Mutations in a nanobody designed against WeoB

The starting design was a nanobody (VHH) of 126 residues directed at the bacterial protein WeoB. How it sat on the target was uncertain, since modelling gave it no reliable placement.

The target sequence, possibly a single domain of WeoB, was: MDNLTLTTYDRDFLELSWTWLQDPEIKKLTLTSDFSRQDQENFFNNLSHREDYIIYGVNLGSRKIGVAGLKNIKENDAEYWGYIGEKDLWGKGLGKYLISALEDVAKNKGIKKLYLKVSDLNVRAIKAYQKSGFVINDHECDIIIMEKMI

The starting nanobody sequence was: EVQLVESGGGLVQPGGSLRLSCAASGFNLRYGPNIHWVRRAPGKGEELVARIIDGGSGTYYADSVKGRFTISADISKNTAYLQMNSLRVEDTAVYYCARELSGFPEGTSIRALDHWGQGTLVTVSS

In silico complex, binder last:
């Protein structure tokens, strides 16, 4: 099995992210609002100034397959965010390795609790997060908040 | 039901101060949805004035208000605030608070704001 690795979120991942996040299914599952090319360029150009936010490109072997990171980084907790953009790779159990990789990043930063947001319609993801040790903590309208002590 | 309710607007003289409040319901500020203050001056479009990430770990201000405005939040009251000092006539506008739920990290896009309050009028005049 090729290794899942995290690398610098460079301009190649920026361009792939545009394509991935224009897909209505991916937008819905990641809770992604509409954004413009200019929004994306502003985001990219300001990344080096962010300390509340970390983003990586996700690779399977040499193949760029997604994006993941931590946001809303506070002293003791942060929000996990990530997706596999390449749909042919969905349902292959890659999500747990991605979560584990971001947990290691969070632990190295001294973070003690991860949380995430997931649509209440995304039953498969909720079950996968539960198998990874996340527990449901809150339900805000159609969004479920799940947490894990790490 | 997500709701945002602004208050604290009014008439103030140049150089004065006002504090706007944005009471949130239907979601919890603890989980880091970004709150923006957006203003709309007469005959002008929307301007993103300030943004806060839960607990103040990240803030952004438009150049037009830096040093004069301060955004903050009280998690226990589920309320965000905009302290406006050294007010100028050009700060006259309807001020809205708005929620950014999306994972998009740069908070300068109006398109990322999924829920808006009703607005509160701020008039700066002699």
């Amino acid at each position: 099995m090729d290794n899942l690795t995290l690398t610098t979120y460079d301009r190649d991942f920026l361009e792939l992210s545009w394509t991935w996040l224009q897909d209505p299914e991916i937008k819905k599952l990641t809770l992604t609002s509409d954004f413009s090319r200019q929004d994306q360029e502003n985001f990219f150009n300001n990344l080096s100034h962010r300390e509340d936010y970390i983003i990586y490109g996700v690779n399977l072997g040499s193949r760029k397959i997604g994006v993941a990171g931590l946001k809303n980084i506070k002293e003791n907790d942060a929000e996990y965010w990530g997706y596999i953009g390449e749909k042919d790779l969905w349902g292959k159990g890659l999500g747990k390795y991605l979560i584990s990789a971001l947990e290691d990043v969070a632990k190295n930063k001294g973070i003690k609790k991860l949380y995430l947001k997931v649509s209440d319609l995304n039953v498969r993801a909720i079950k996968a997060y539960q198998k990874s040790g996340f527990v449901i903590n809150d339900h805000e309208c159609d969004i479920i908040i799940m947490e894990k002590m790490i | 039901e997500v709701q945002l309710v602004e208050s604290g607007g009014g008439l103030v003289q140049p150089g004065g101060s006002l504090r706007l409040s944005c009471a949130a319901s239907g979601f919890n500020l603890r989980y880091g949805p970004n709150i923006h203050w957006v203003r709309r001056a007469p005959g002008k479009g929307e301007e993103l004035v300030a943004r806060i990430i839960d607990g103040g770990s990240g803030t952004y201000y438009a150049d037009s208000v830096k040093g004069r405005f301060t955004i903050s939040a009280d998690i226990s009251k589920n309320t965000a605030y905009l302290q406006m000092n050294s007010l100028r006539v050009e700060d006259t506008a309807v001020y809205y608070c708005a929620r950014e739920l999306s994972g998009f990290p740069e908070g300068t896009s109006i398109r990322a704001l999924d829920h808006w309050g009703q607005g509160t009028l701020v008039t700066v005049s002699s």

All structures and outcomes here came from computed predictions of the interface, not from measurement. Residues were numbered sequentially along each chain, without an antibody numbering scheme. Each candidate carried one binder mutation and was compared with its parent, the best design up to that point.

The first candidate carried p.Thr108Asp in CDR3 and was predicted to bind less well. A small, neutral hydroxyl side chain gave way to a carboxylate, which is more costly to bury. Neither design had a dependable pose, so no contact could account for the loss, and the starting design remained the parent.

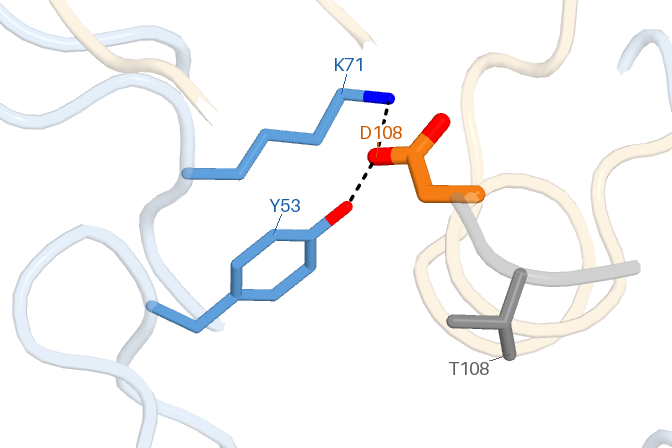
The p.Thr108Asp site, with the parent laid onto the candidate's pose, showing the old side chain in gray, the new one in orange and target Tyr53 and Lys71 in blue. Dashes in these pictures mark polar contacts in a single prediction; some don't hold up in repeat predictions, and the text doesn't count them.

Once p.Ala112Val was made in CDR3, the modelled interaction was weakened. Valine added bulk and branching next to the backbone, which may have hindered the loop, although the binder's position stayed unresolved. Alanine was retained.

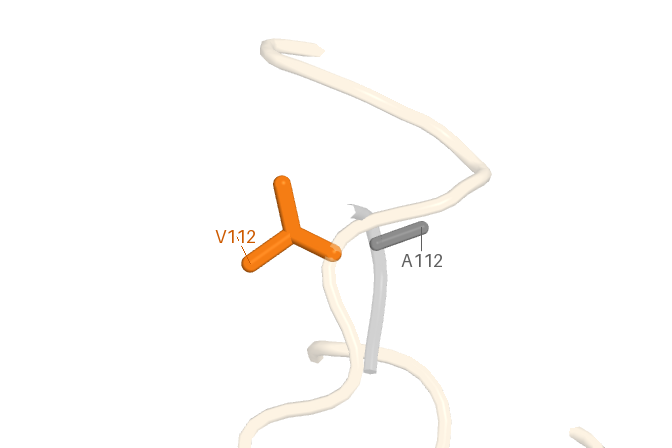
The p.Ala112Val site, with the parent laid onto the candidate's pose and no target residue near enough to be drawn.

The candidate bearing p.Arg111His was computed to be a looser binder than the parent. The mutation exchanged a long, positively charged CDR3 side chain for a shorter, mostly neutral ring. Without a trustworthy complex, the effects of charge and reach could not be separated, and arginine was kept.

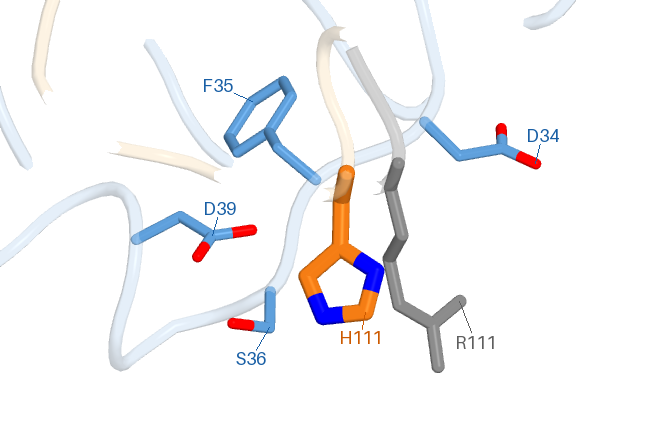
The p.Arg111His site with target Asp34, Phe35, Ser36 and Asp39.

The p.Ala112Gly change seemed to hurt predicted binding and was discarded. Removing the methyl group would have made CDR3 more flexible. Since valine had also lost here, alanine may have offered a useful balance of small size and backbone restraint, though no reliable pose supported this inference.

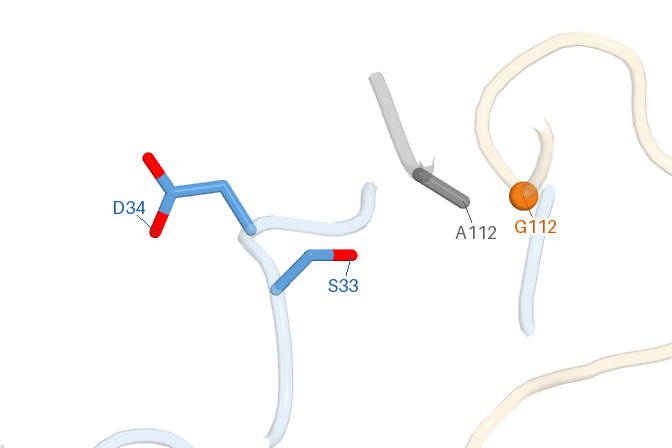
The p.Ala112Gly site with target Ser33 and Asp34.

After p.Asn34Asp in CDR1, the expected affinity was lower. Aspartate preserved the shape of asparagine while removing a hydrogen-bond donor and adding a negative charge. Either difference could have mattered, but the binding mode remained undefined. The parent was unchanged.

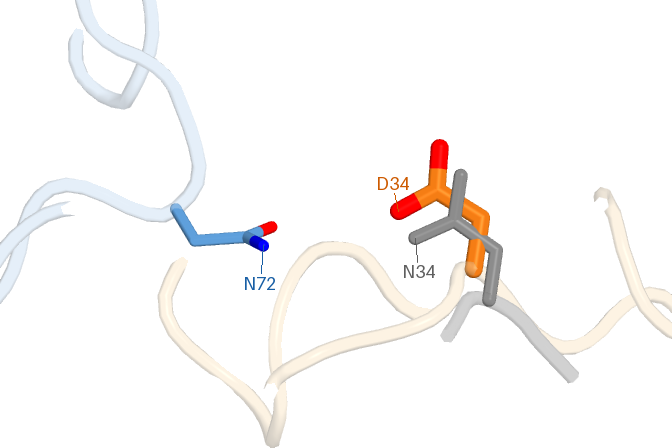
The p.Asn34Asp site with target Asn72.

Against the parent, p.Phe104Ser lost on predicted binding. A large aromatic group in CDR3 became a small polar one, plausibly removing hydrophobic surface that the loop could bury. Neither model was secure enough to identify partners for the ring, and phenylalanine stayed.

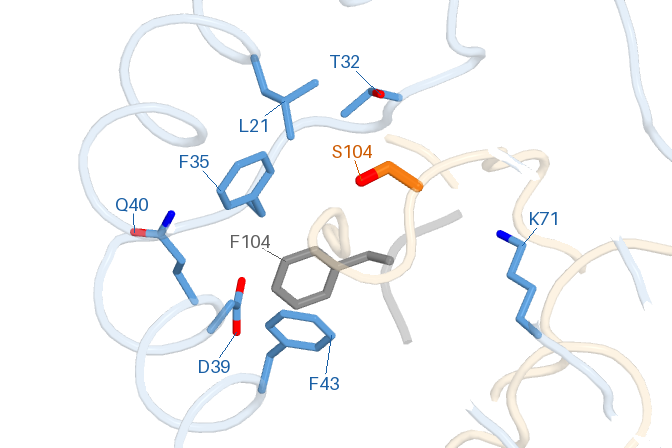
The p.Phe104Ser site with target residues including Leu21, Phe35, Gln40 and Phe43.

For p.Glu106Tyr, also in CDR3, the prediction was reduced binding. The mutation replaced a flexible acid with a bulky, neutral aromatic side chain. The nanobody still had no settled position from which to explain the result, and the mutation was dropped.

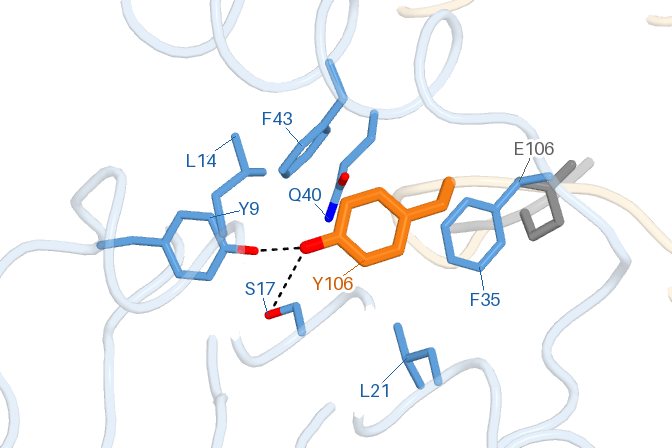
The p.Glu106Tyr site, with the parent laid onto the candidate's pose, among target residues including Tyr9, Leu21, Phe35 and Phe43.

Once p.Tyr31Phe was introduced into CDR1, the computed interaction was undermined. Only the hydroxyl group had been removed, which suggested some value in a polar tip at this position, although the uncertain placement left any partner unknown. Tyrosine was retained.

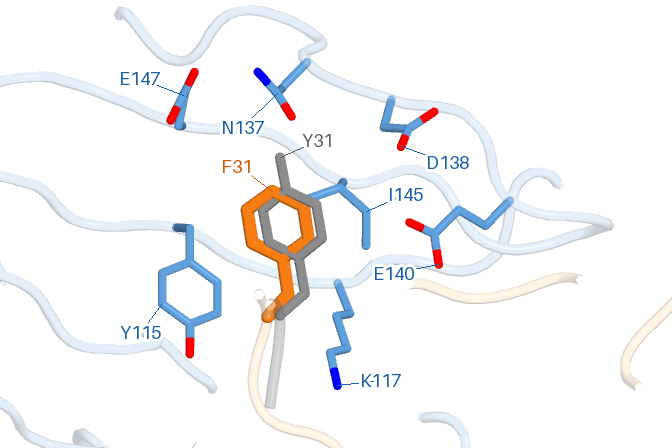
The p.Tyr31Phe site with target residues including Tyr115, Lys117, Asn137 and Ile145.

The p.Gly32Ala candidate was modelled as binding more loosely than the parent and was set aside. Glycine can adopt backbone angles that are unfavorable for alanine, so the added methyl group may have strained CDR1. There were no dependable contacts against which to check that reading.

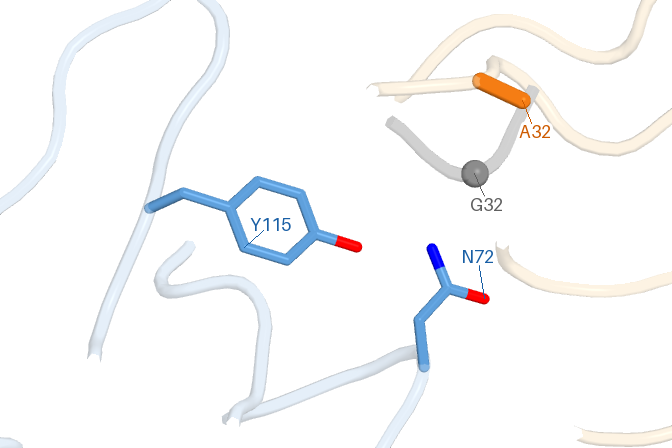
The p.Gly32Ala site with target Asn72 and Tyr115.

The p.Glu106Leu change appeared to harm predicted binding, and the pose again stayed unresolved. Leucine, like tyrosine before it, removed the negative charge from this CDR3 position. The two losses together suggested that the carboxylate was more useful than added hydrophobic surface, and glutamate was kept.

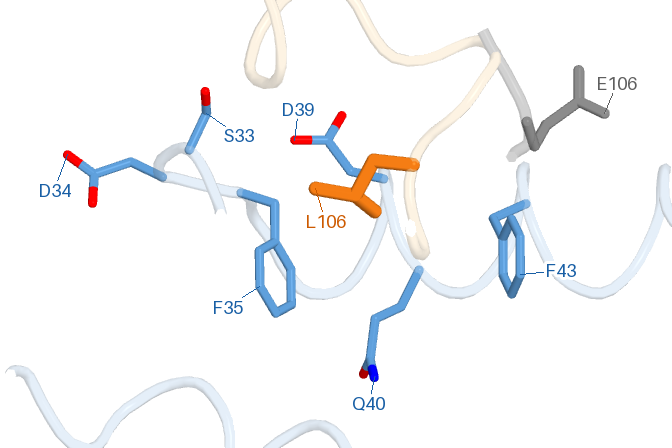
The p.Glu106Leu site, with the parent laid onto the candidate's pose, among target residues including Phe35, Asp39, Gln40 and Phe43.

After p.Asp54Ser in CDR2, the predicted affinity was higher. Unlike its parent, this candidate could be placed on WeoB with some confidence, yet Ser54 itself only grazed target Asn72. So slight a contact did not explain the gain, which may instead have come from removing an unfavorable negative charge. The candidate became the new parent.

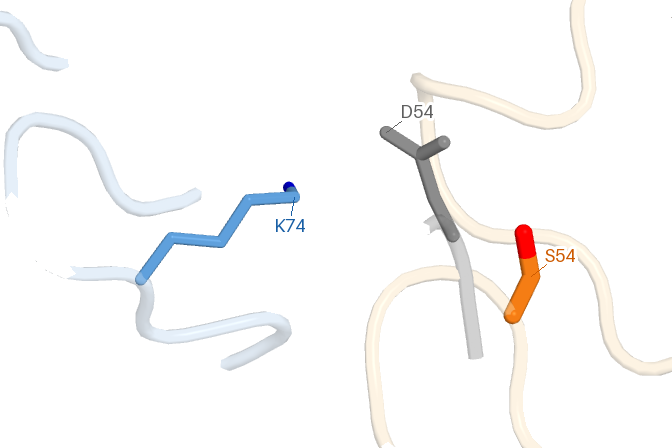
The p.Asp54Ser site with target Lys74.

Against this parent, p.Ser109Tyr lost heavily on computed binding. Ser109 in CDR3 had made only glancing contact with target Asp34 and Asp39, and with tyrosine the binder could no longer be placed reliably. The ring was perhaps too large for the space beside these acidic residues. Serine was retained.

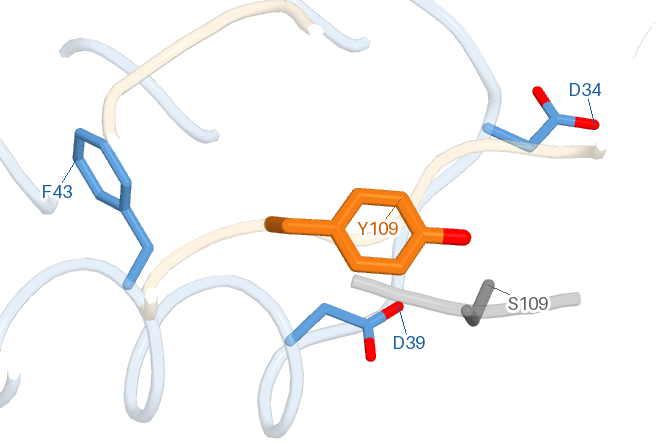
The p.Ser109Tyr site, with the candidate laid onto the parent's pose, beside target Asp34, Asp39 and Phe43.

For p.Gly103Ser in CDR3, the prediction was greatly enhanced binding. Glycine had merely brushed target Leu31, Thr32 and Lys71. Serine formed a hydrogen bond with target Lys71, rested against Trp81 and bonded through its own backbone to Tyr53. Elsewhere in the loop, binder Ser102 gained a hydrogen bond to the backbone of target Ser33, and binder Arg111 settled against target Phe35. A small polar side chain thus appeared to seat the loop more fully, outweighing a new close approach between the negative charges of binder Glu106 and target Asp52. This candidate, carrying both Ser54 and Ser103, became the parent.

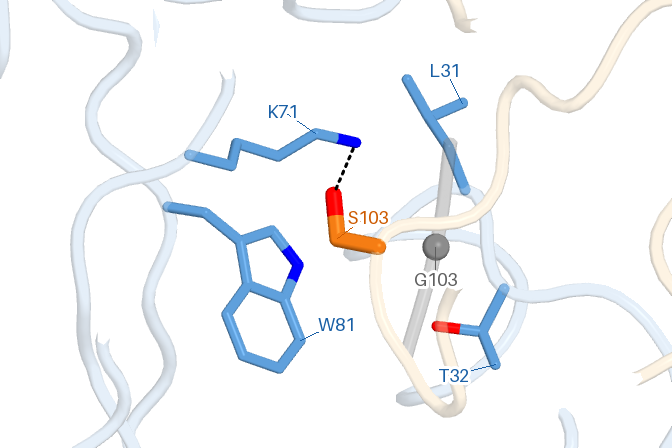
The p.Gly103Ser site with target Leu31, Thr32, Lys71 and Trp81.

Once p.Ser102Arg was made at the adjacent CDR3 position, the modelled interaction was severely weakened. In place of serine's bond to the backbone of target Ser33, arginine bonded to the backbone of Lys117 and lay against Trp81, bringing its positive charge near that of Lys71. Binder Ser103 lost its hydrogen bonds to target Tyr53 and Lys71 as well as its own contact with Trp81. New hydrogen bonds joined the backbone of binder Gly32 to target Lys117, and binder Ser54 to target Lys74, but apparently did not offset the repulsion and the disruption of Ser103. The mutation was rejected.

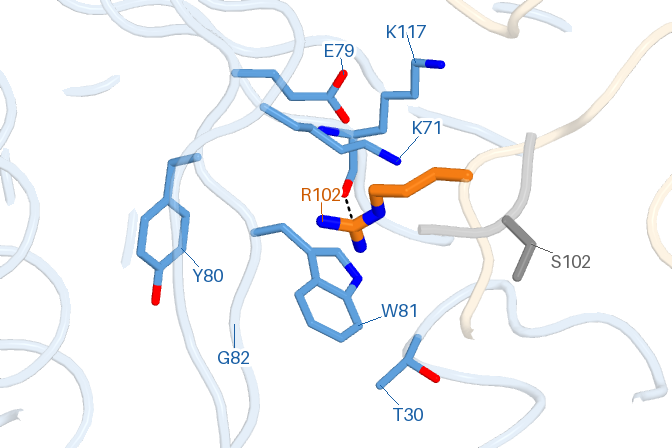
The p.Ser102Arg site with target residues including Lys71, Glu79, Trp81 and Lys117.

The p.Pro105Ile candidate was computed to be a far looser binder than the parent. Isoleucine met the same target residues as proline, namely Phe35, Asp39, Gln40 and Phe43, but its CDR3 neighbors suffered. Binder Ser102 lost its bond to the backbone of target Ser33, Ser103 its bond to target Lys71, and Phe104 its contact with target Phe35. Proline, which was kept, probably held the loop in a shape that suited those interactions.

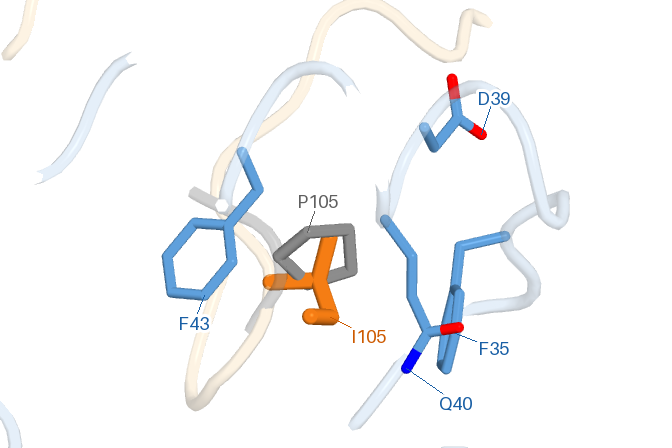
The p.Pro105Ile site with target Phe35, Asp39, Gln40 and Phe43.

The p.Pro105Met change seemed to hurt predicted binding greatly and was not carried forward. Methionine still lay against target Phe35, Gln40 and Phe43, but no longer against Asp39. The loop's hydrogen bonds were also redistributed: binder Ser102 left target Ser33 for Lys71, the backbone of binder Phe104 took up target Tyr53, and binder Ser103 lost both of its bonds. A branched and a flexible hydrophobic residue had each disturbed the neighbors, strengthening the inference that proline mattered for its backbone constraint.

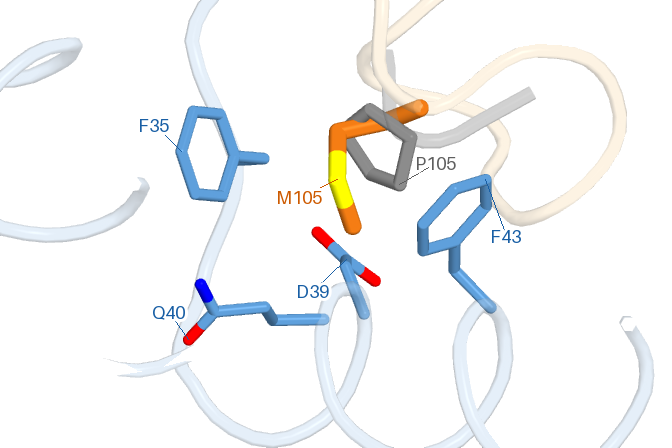
The p.Pro105Met site with target Phe35, Asp39, Gln40 and Phe43.

After p.Tyr31Arg in CDR1, the expected affinity was lower. Like tyrosine, arginine lay against target Tyr115 and Ile145, hydrogen-bonded to Asn137 and bonded through its backbone to Lys117. It also added salt bridges with target Asp138 and Glu140, so the contacts did not explain the loss. Exposed salt bridges often contribute little, and the earlier phenylalanine result was consistent with a preference for a rigid ring and a polar tip together. Tyrosine stayed.

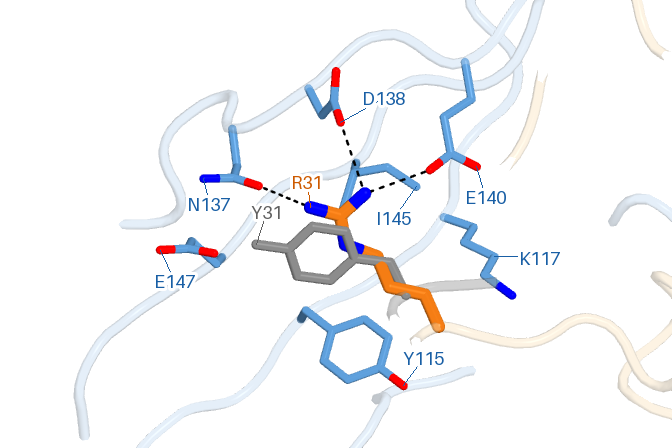
The p.Tyr31Arg site with target residues including Tyr115, Asn137, Asp138, Glu140 and Ile145.

Against the parent, p.Arg51Thr lost by a wide margin in predicted binding. Binder Arg51 in CDR2 had stood close to target Arg50, an apparently repulsive pairing, yet the neutral threonine left the nanobody without a credible placement. That contact could not account for the result, and arginine may instead have supported the binder's own loop structure. The parent was retained.

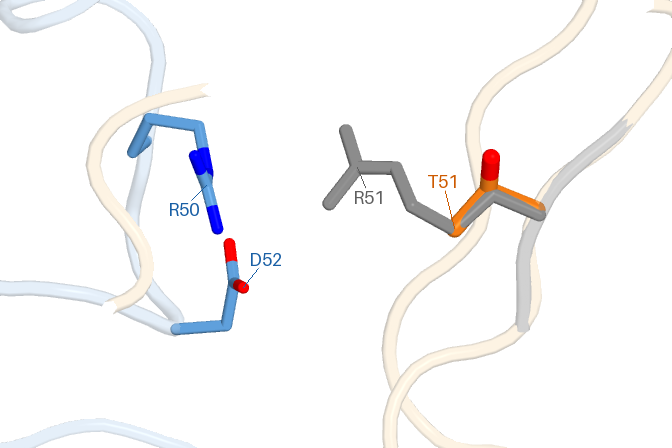
The p.Arg51Thr site, with the candidate laid onto the parent's pose, beside target Arg50 and Asp52.

The best design of the series therefore combined p.Asp54Ser and p.Gly103Ser. It ranked far above the starting design in predicted binding, and its interface was modelled with moderate confidence.

Its sequence was: EVQLVESGGGLVQPGGSLRLSCAASGFNLRYGPNIHWVRRAPGKGEELVARIISGGSGTYYADSVKGRFTISADISKNTAYLQMNSLRVEDTAVYYCARELSSFPEGTSIRALDHWGQGTLVTVSS

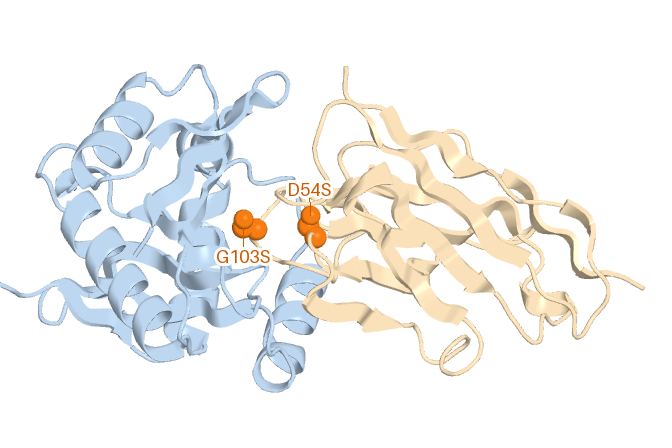
The whole final complex, with the target in pale blue, the binder in pale orange and the side chains introduced by p.Asp54Ser and p.Gly103Ser as orange spheres.

Overall, the predictions favored an interface carried by CDR3, with an aromatic residue and a proline at its center. Binder Phe104 sat among target Tyr9, Ser17, Leu21, Phe35, Gln40, Phe43, Ile55 and Trp81, while Pro105 packed alongside and appeared to shape the loop. Small hydroxyl side chains suited the flanks: binder Ser102 bonded to the backbone of target Ser33, Ser103 to target Tyr53 and Lys71, and Thr108 and Ser109 to target Asp39. An acid was favored at binder position 106, where glutamate formed salt bridges with target Arg50 and Lys71.

Around this core, the models favored tyrosine at binder position 31, against target Tyr115, Ile145 and Asn137, along with serine over aspartate at 54 and arginine at 51 and 111. Further support came from binder residues that were not varied, with Asn28 contacting target Glu140, Ile53 contacting Asp52 and Asn72, and Leu101 contacting Leu31 and Lys117. In the binder, the predictions disfavored aspartate at 34 and 108 and the substitutions tried at Gly32 and Ala112, although those comparisons lacked reliable poses. They weighed most heavily against bulky side chains at 102 or 109 and against the replacement of Pro105 or Arg51.